# Substitutions in a minibinder against a COQ10 START domain protein

The target is the coenzyme Q-binding protein COQ10 START domain-containing protein from Bacillariophyta.

Target sequence: MILDPSRWNIEHVTEIDAPIDDVWLVLININDWNWNAWTRLDAPSATTGVSGKLRASFDGDGTWTTYDFRFREVDNDKHLIEWGGSVAGGMLFKGRHSMRLEEIKPGTTRLMHVEEFGGLLPAFGAGLPYRKLDRNYRLMNEALKAHVERR

Starting binder sequence: DQEIIEGAQFLLKQLAIARKRAIKYFARKLKALRRNGASEEEIEAAKQEKKEIMAEFKSSRKLLLKKIANKRNGIDDGDDEDDSSILMFYKANQ

Backbone model:
Amino acid sequence: MILDPSRWNIEHVTEIDAPIDDVWLVLININDWNWNAWTRLDAPSATTGVSGKLRASFDGDGTWTTYDFRFREVDNDKHLIEWGGSVAGGMLFKGRHSMRLEEIKPGTTRLMHVEEFGGLLPAFGAGLPYRKLDRNYRLMNEALKAHVERR
Amino acid sequence: DQEIIEGAQFLLKQLAIARKRAIKYFARKLKALRRNGASEEEIEAAKQEKKEIMAEFKSSRKLLLKKIANKRNGIDDGDDEDDSSILMFYKANQ
Repeated sequence: MILDPSRWNIEHVTEIDAPIDDVWLVLININDWNWNAWTRLDAPSATTGVSGKLRASFDGDGTWTTYDFRFREVDNDKHLIEWGGSVAGGMLFKGRHSMRLEEIKPGTTRLMHVEEFGGLLPAFGAGLPYRKLDRNYRLMNEALKAHVERR
Repeated sequence: DQEIIEGAQFLLKQLAIARKRAIKYFARKLKALRRNGASEEEIEAAKQEKKEIMAEFKSSRKLLLKKIANKRNGIDDGDDEDDSSILMFYKANQ
């Protein structure tokens, strides 16, 4: 690999003043992400391998588009939810979008919100609005934090 | 369907942009290696690296053109993951 595609990887770490189980319950309640202005999910359950519809609003402005998605991993013990996509088996593009919770102390949760990119397009900064996505993922974390802390 | 075709056409344009950036990257890399007195082995390794990356661009372009042709001809290639990702790329840039 002559370029490091991880240059466009997105990582946002956010502390949430709520118990990990409370934060996790909000995340796995995937059909009720009303707090999220950028991504909404519609699937039968939050379970590894389950398919559904993802609605995206890349500007967070109430303009939604819908496409298929599939959970790659949902692990209640690790507090991890992940989905992804690829084009041409990952040669052109692959992405792995994950949110993972970790208990810092009772009543305080750390959210690690990550997307890892691979392939020719991310390697040379093409294909996606990487700066917009980076901003959106930070704002999603802040929205989740505000939502769970009001409870 | 038509949005997948348009998405693949968008990705062809993005691939061309990425290819142009890759050419510039290797030109800069080779220039820096020579300026810094790199061995002939290091320079040849960078040239081989460029060749491999350019081959990947060619293969990716062929795959996108085939996707477009198959969709236009009503041929189902069964690659729903590619289709979903192509659509996401297209919509993310509207």

Every structure and every change in binding described here comes from computation, not measurement.

## Glu56→Gln/Glu81→Asp

What is Glu56→Gln/Glu81→Asp in the binder likely to do to binding?

Prediction: Likely nothing. In helix 2, Gln56 rests against the target's Met91 and Leu120 as glutamate did. In helix 3, Asp81 trades hydrogen bonding with target Ser86 for a salt bridge with Arg70, perhaps an even exchange. The starting sequence remains the working design.

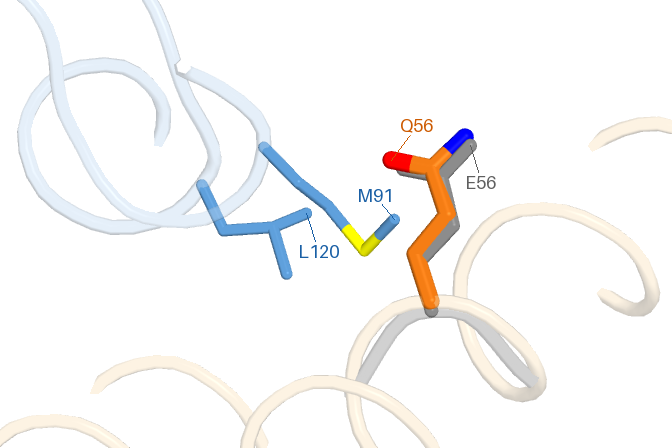
Glu56→Gln, with the old side chain gray, the new one orange, and target Met91 and Leu120 blue. Dashes in these pictures mark polar contacts in a single prediction; the text follows the consensus of the predictions, so the two can differ.

## Leu11→Arg/Met88→His

Is binding impaired by Leu11→Arg/Met88→His?

Prediction: Yes, impaired. Leu11 in helix 1 only grazes the target, whereas arginine lies against its Val87 and Leu92. His88 in helix 3 keeps methionine's contact with target Tyr67. The binder shifts, and its Glu81 and Ser85 lose their hydrogen bonds to target Ser86. A charge on a greasy surface may be responsible, though either substitution could contribute. Neither is kept.

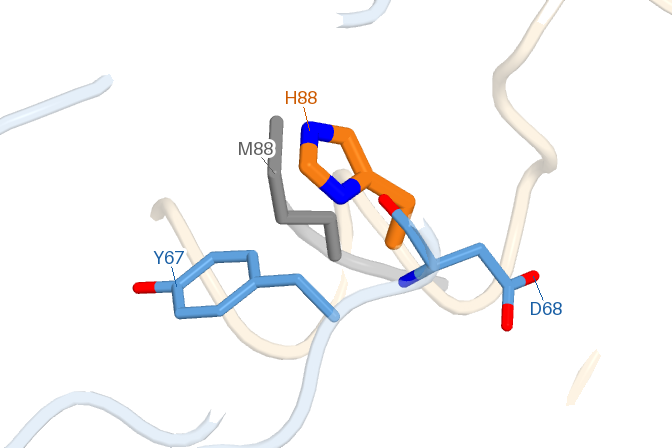
Met88→His near target Tyr67 and Asp68, with the old binder laid onto the new pose.

## Lys91→Arg/Ala92→Met

After Lys91→Arg/Ala92→Met, how well does this binder bind?

Prediction: Probably better than before. Near the end of helix 3, Arg91 exchanges lysine's contact with target Thr65 for a hydrogen bond to the Thr66 backbone. Met92 keeps alanine's contacts with target Phe58 and Pro129 and also reaches Leu128. The added reach may outweigh the losses: binder Phe89 leaves target Leu121, and binder Asn93 releases the target's Gly127 backbone. This mutant becomes the working design.

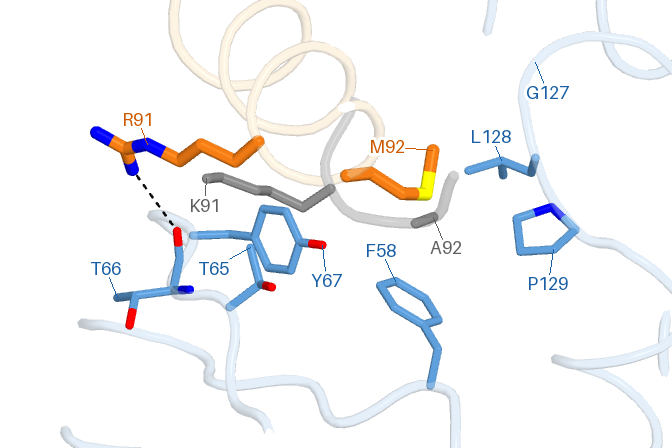
Lys91→Arg/Ala92→Met among target Phe58, Thr65, Thr66, Leu128 and Pro129.

## Leu63→Val/Glu81→Arg

Is Leu63→Val/Glu81→Arg harmful or helpful?

Prediction: Neither, apparently. The smaller Val63 in helix 2 still meets target Ala88. Arg81 gives up hydrogen bonding with target Ser86 and merely brushes it, suggesting that those bonds are dispensable. The working design stands.

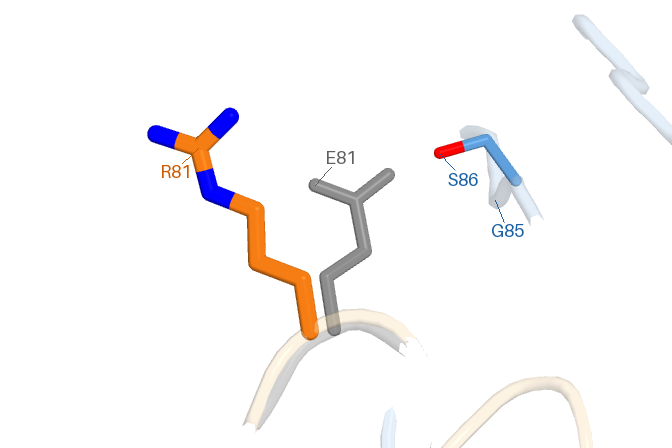
Glu81→Arg beside target Gly85 and Ser86.

## Leu63→Tyr/Phe89→Leu

Briefly, what does Leu63→Tyr/Phe89→Leu do to binding?

Prediction: Improves it. Tyr63 covers target Val87 as well as Ala88. In helix 3, Leu89 retains target Phe93 and Leu128 but leaves Gly127. Binder Met88 gains target Phe93, and binder Asn93 recovers its bond to Gly127, while binder Glu81 and Met92 lose their links to target Ser86 and Phe58, respectively.

The ring at 63 may bury more hydrophobic surface, and the smaller residue at 89 may let helix 3 settle, but their effects cannot be separated. Both join the working design.

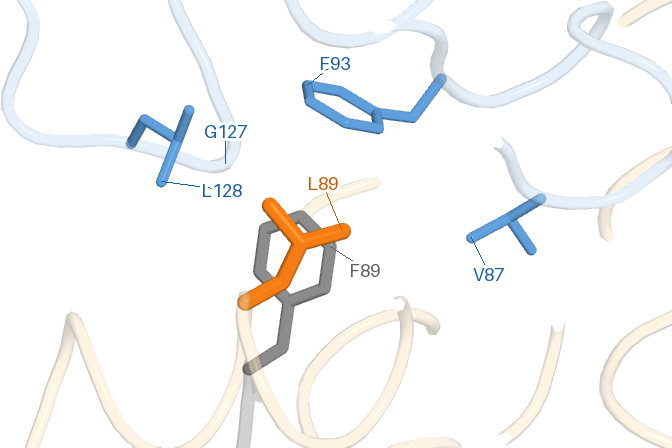
Phe89→Leu among target Val87, Phe93, Gly127 and Leu128.

## Ala22→Val/Asp82→Trp

Is binding to the target preserved in the Ala22→Val/Asp82→Trp mutant?

Prediction: No, it is greatly reduced. In the working design, Ala22 in helix 1 touches target Phe124, while Asp82 in helix 3 meets target Val87 and hydrogen-bonds to the Ala88 backbone. The mutant cannot be placed reliably, so there are no new contacts to explain the result. It is set aside.

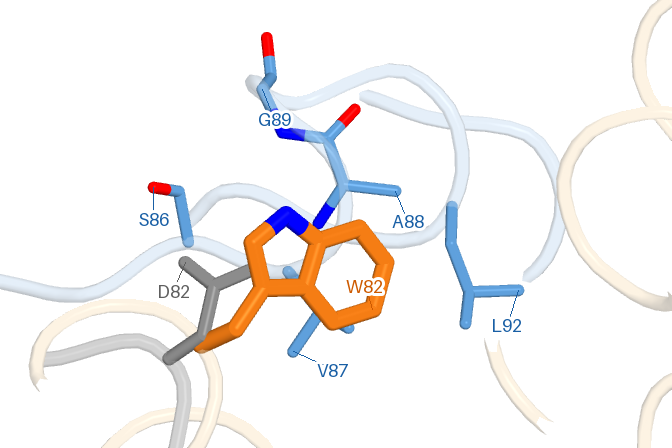
Asp82→Trp near target Ser86, Val87 and Ala88, with the mutant laid onto the earlier pose.

## Arg21→Met/Leu89→Glu

What is Arg21→Met/Leu89→Glu likely to do to binding?

Prediction: Likely diminish it sharply. Met21 in helix 1 still touches target Phe124 but lacks arginine's hydrogen bonds to the Phe124 and Gly125 backbone. Glu89 takes leucine's place against target Phe93 and Leu128, and burying a carboxylate there is plausibly the larger cost. Both substitutions are dropped.

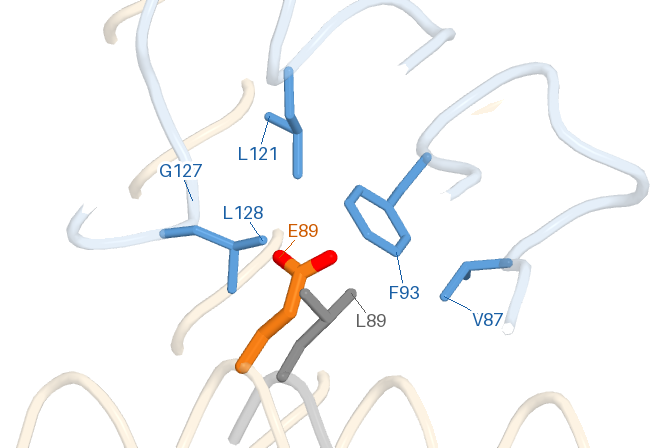
Leu89→Glu among target Val87, Phe93, Leu121 and Leu128.

## Ala22→Met/Asp82→Phe

Is binding impaired by Ala22→Met/Asp82→Phe?

Prediction: Yes, severely. Met22 stays against target Phe124. Phe82 lies on target Val87 and Ala88 but cannot supply aspartate's hydrogen bond. Binder Tyr63 loses those same residues, and binder Leu64 leaves target Leu92, so the added bulk may displace helix 2. The working design is unchanged.

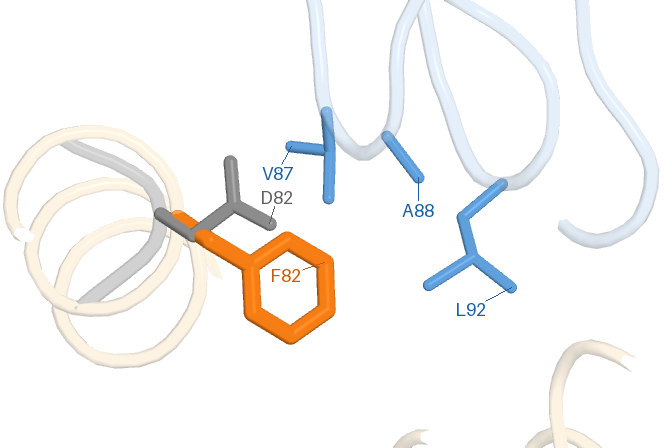
Asp82→Phe near target Val87, Ala88 and Leu92, with the old binder laid onto the new pose.

## Arg21→Val/Ser84→Lys

After Arg21→Val/Ser84→Lys, how well does the binder bind?

Prediction: Probably about as well as before. Val21 keeps contact with target Phe124 without arginine's backbone bonds. In helix 3, Lys84 meets target Asp68, which serine hardly reached, but also approaches the like-charged Arg70. Arg21 thus looks replaceable, which points toward Glu89 as the trouble in Arg21→Met/Leu89→Glu. Nothing is carried forward.

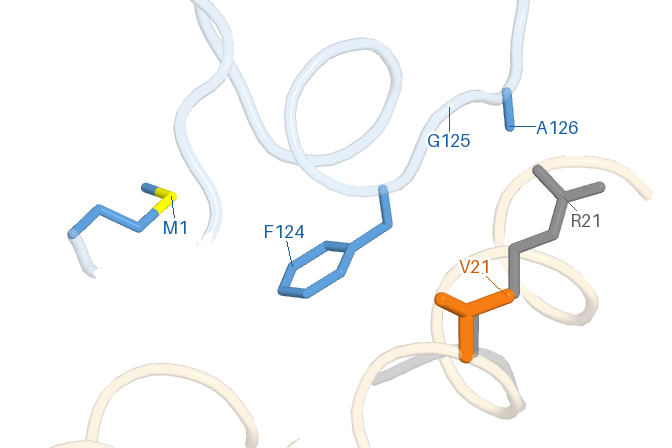
Arg21→Val beside target Phe124, Gly125 and Ala126.

## Ser60→Leu/Arg91→Ser

Is Ser60→Leu/Arg91→Ser harmful or helpful?

Prediction: Apparently neither. In helix 2, Leu60 adds target Met91 and Leu120 to serine's contact with Leu92. However, binder Ser59 loses Met91 and binder Glu56 loses Leu120, so the packing may simply be redistributed. Binder Ser91 keeps target Thr65 but forfeits the bond to Thr66. The working design stays.

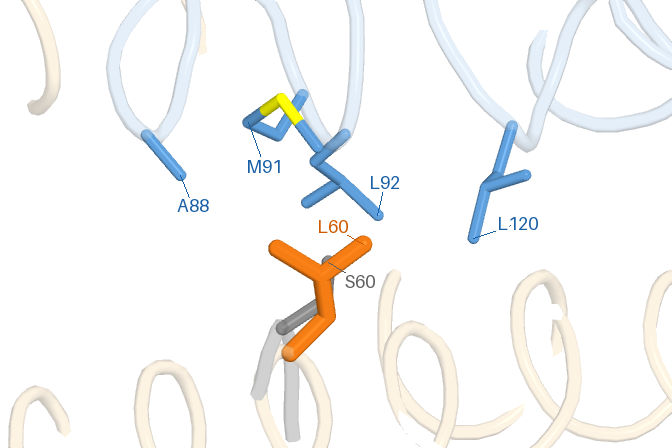
Ser60→Leu among target Ala88, Met91, Leu92 and Leu120.

## Ala18→Glu/Tyr63→Arg

In brief, how does Ala18→Glu/Tyr63→Arg affect binding?

Prediction: Impairs it greatly. Ala18 in helix 1 scarcely meets the target, whereas glutamate presses against its Leu121, Phe124 and Ala126 and hydrogen-bonds to the backbone there. Arg63 keeps target Ala88 but loses Val87. The new contacts probably cannot repay the cost of stripping water from charged groups at hydrophobic sites. The mutant is discarded.

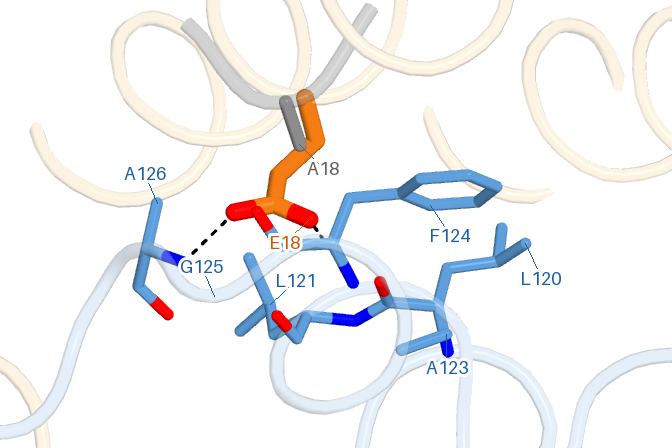
Ala18→Glu among target Leu120, Leu121, Phe124 and Ala126.

## Ser59→Tyr/Arg91→Ser

Is binding preserved in the Ser59→Tyr/Arg91→Ser mutant?

Prediction: Yes, essentially preserved. Tyr59 in helix 2 touches target Met91, as serine did, and finds no new partner. Binder Ser91 replaces arginine's contacts at target Thr65 and Thr66 with a hydrogen bond to Tyr67. Arginine again seems optional here, but the working design is retained.

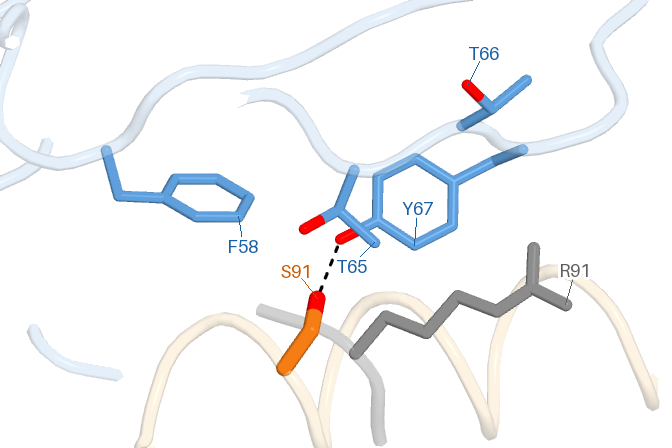
Arg91→Ser near target Thr65, Thr66 and Tyr67.

## Glu56→Phe/Asp82→Trp

What is Glu56→Phe/Asp82→Trp likely to do to binding?

Prediction: Likely diminish it a great deal. Phe56 preserves the contacts with target Met91 and Leu120, but Trp82 finds no stable hold in place of aspartate's, and binder Tyr63 again leaves target Val87 and Ala88. Every aromatic replacement of Asp82 has accompanied a large predicted loss, which implicates this position even though it never changes alone. Neither substitution is kept.

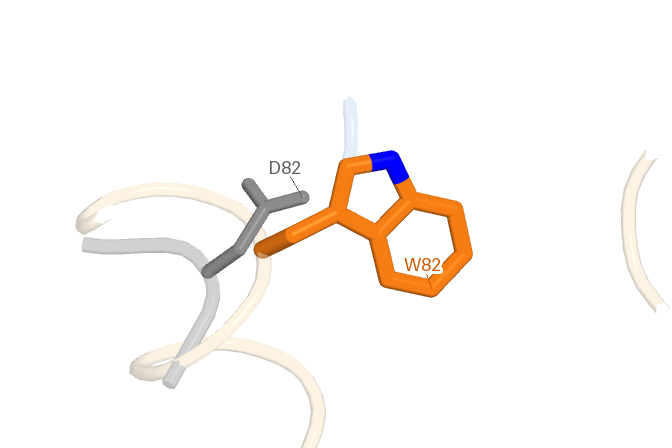
Asp82→Trp, with the old binder laid onto the new pose and no target residue close enough to draw.

## Leu11→Tyr/Leu15→Met

Is binding impaired by Leu11→Tyr/Leu15→Met?

Prediction: Yes, heavily. Both helix 1 leucines only skim the target. Tyr11 reaches its Val87, Leu92 and Leu121, and Met15 meets Leu92. Meanwhile, binder Tyr63 loses target Val87 and binder Met88 loses target Phe93. Crowding is possible, but the contacts do not explain so large a drop. The leucines stay.

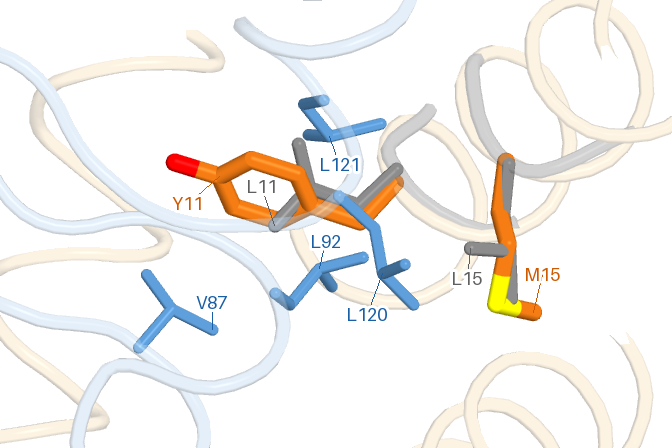
Leu11→Tyr/Leu15→Met near target Val87, Leu92, Leu120 and Leu121.

## Gln14→Ile/Leu89→Trp

After Gln14→Ile/Leu89→Trp, how well does the binder bind?

Prediction: Probably far less well than before. Ile14 in helix 1 touches target Leu121 and Ala126 but cannot make glutamine's hydrogen bond to the Gly127 backbone. Trp89 adds target Leu121 and Gly127 to leucine's contacts. The lost bond, an overfilled site or both could be at fault, and the mutant is left behind.

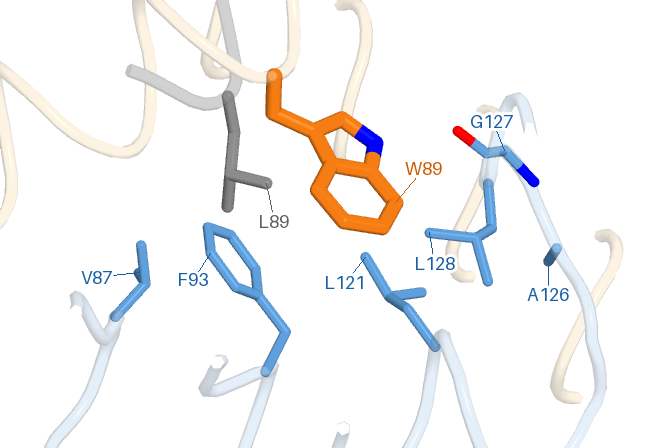
Leu89→Trp among target Phe93, Leu121, Gly127 and Leu128.

## Arg91→Lys/Met92→Ala

Is Arg91→Lys/Met92→Ala harmful or helpful?

Prediction: Helpful, apparently. Lys91 keeps target Thr65 and gives up the bond to Thr66. Met92 in the working design lies against target Tyr67 and Leu128, whereas alanine returns to Phe58 and Pro129. Binder Ser84 also gains contact with target Asp68.

This reverses a pair of substitutions favored earlier. With Tyr63 and Leu89 present, helix 3 may sit differently, although the contacts do not settle the reason. The mutant becomes the working design.

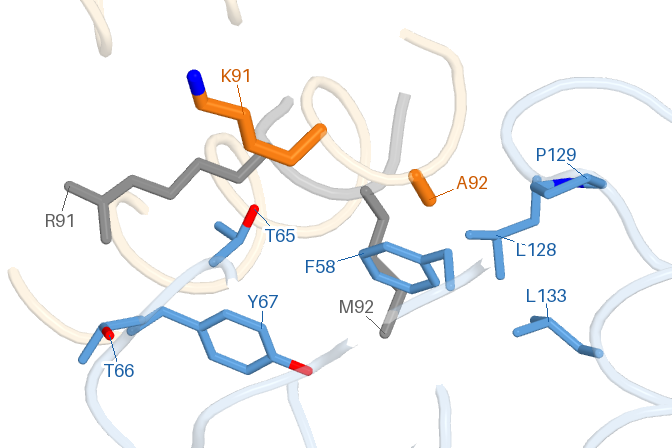
Arg91→Lys/Met92→Ala among target Phe58, Thr65, Tyr67, Leu128 and Pro129.

## What the target wants from a binder

The best design overall is: DQEIIEGAQFLLKQLAIARKRAIKYFARKLKALRRNGASEEEIEAAKQEKKEIMAEFKSSRKYLLKKIANKRNGIDDGDDEDDSSILMLYKANQ

It differs from the start only by Leu63→Tyr/Phe89→Leu and is predicted to bind far better, through a confidently modelled interface.

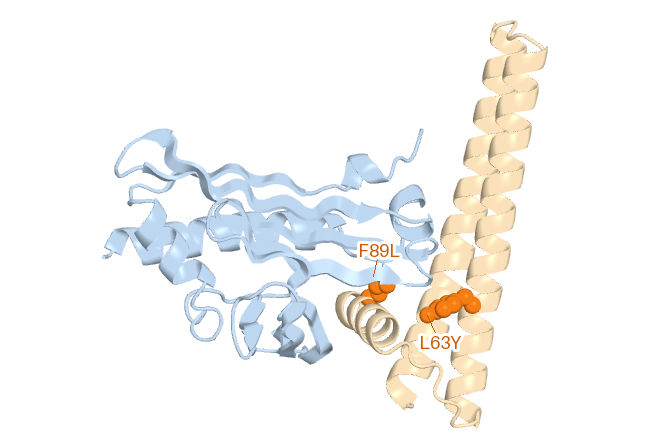
The final complex, with the target pale blue, the binder pale orange and the side chains that differ from the start as orange spheres.

The predictions favor hydrophobic side chains sized to their sites. Binder Tyr63 covers target Val87 and Ala88, in combination with a medium-sized Leu89 against target Phe93 and Leu128. Around them, binder Met88 meets target Tyr67 and Phe93, and binder Ala22 and Phe57 meet target Phe124.

They also favor keeping polar groups that bond to the target's backbone, notably binder Asp82 with Ala88 and binder Gln14 with Gly127. Binder positions 21, 59, 60, 81, 84 and 91 appear more tolerant, and the preferred pair at 91 and 92 depends on the rest of the design.

Because the substitutions come in pairs, the warnings for single positions are inferences. The predictions disfavor charges at binder positions 11, 18, 63 and 89, aromatic rings at 82, and extra bulk at 11 or 89. On this surface, they favor a side chain that fits beside its neighbors over one that simply touches more of the target.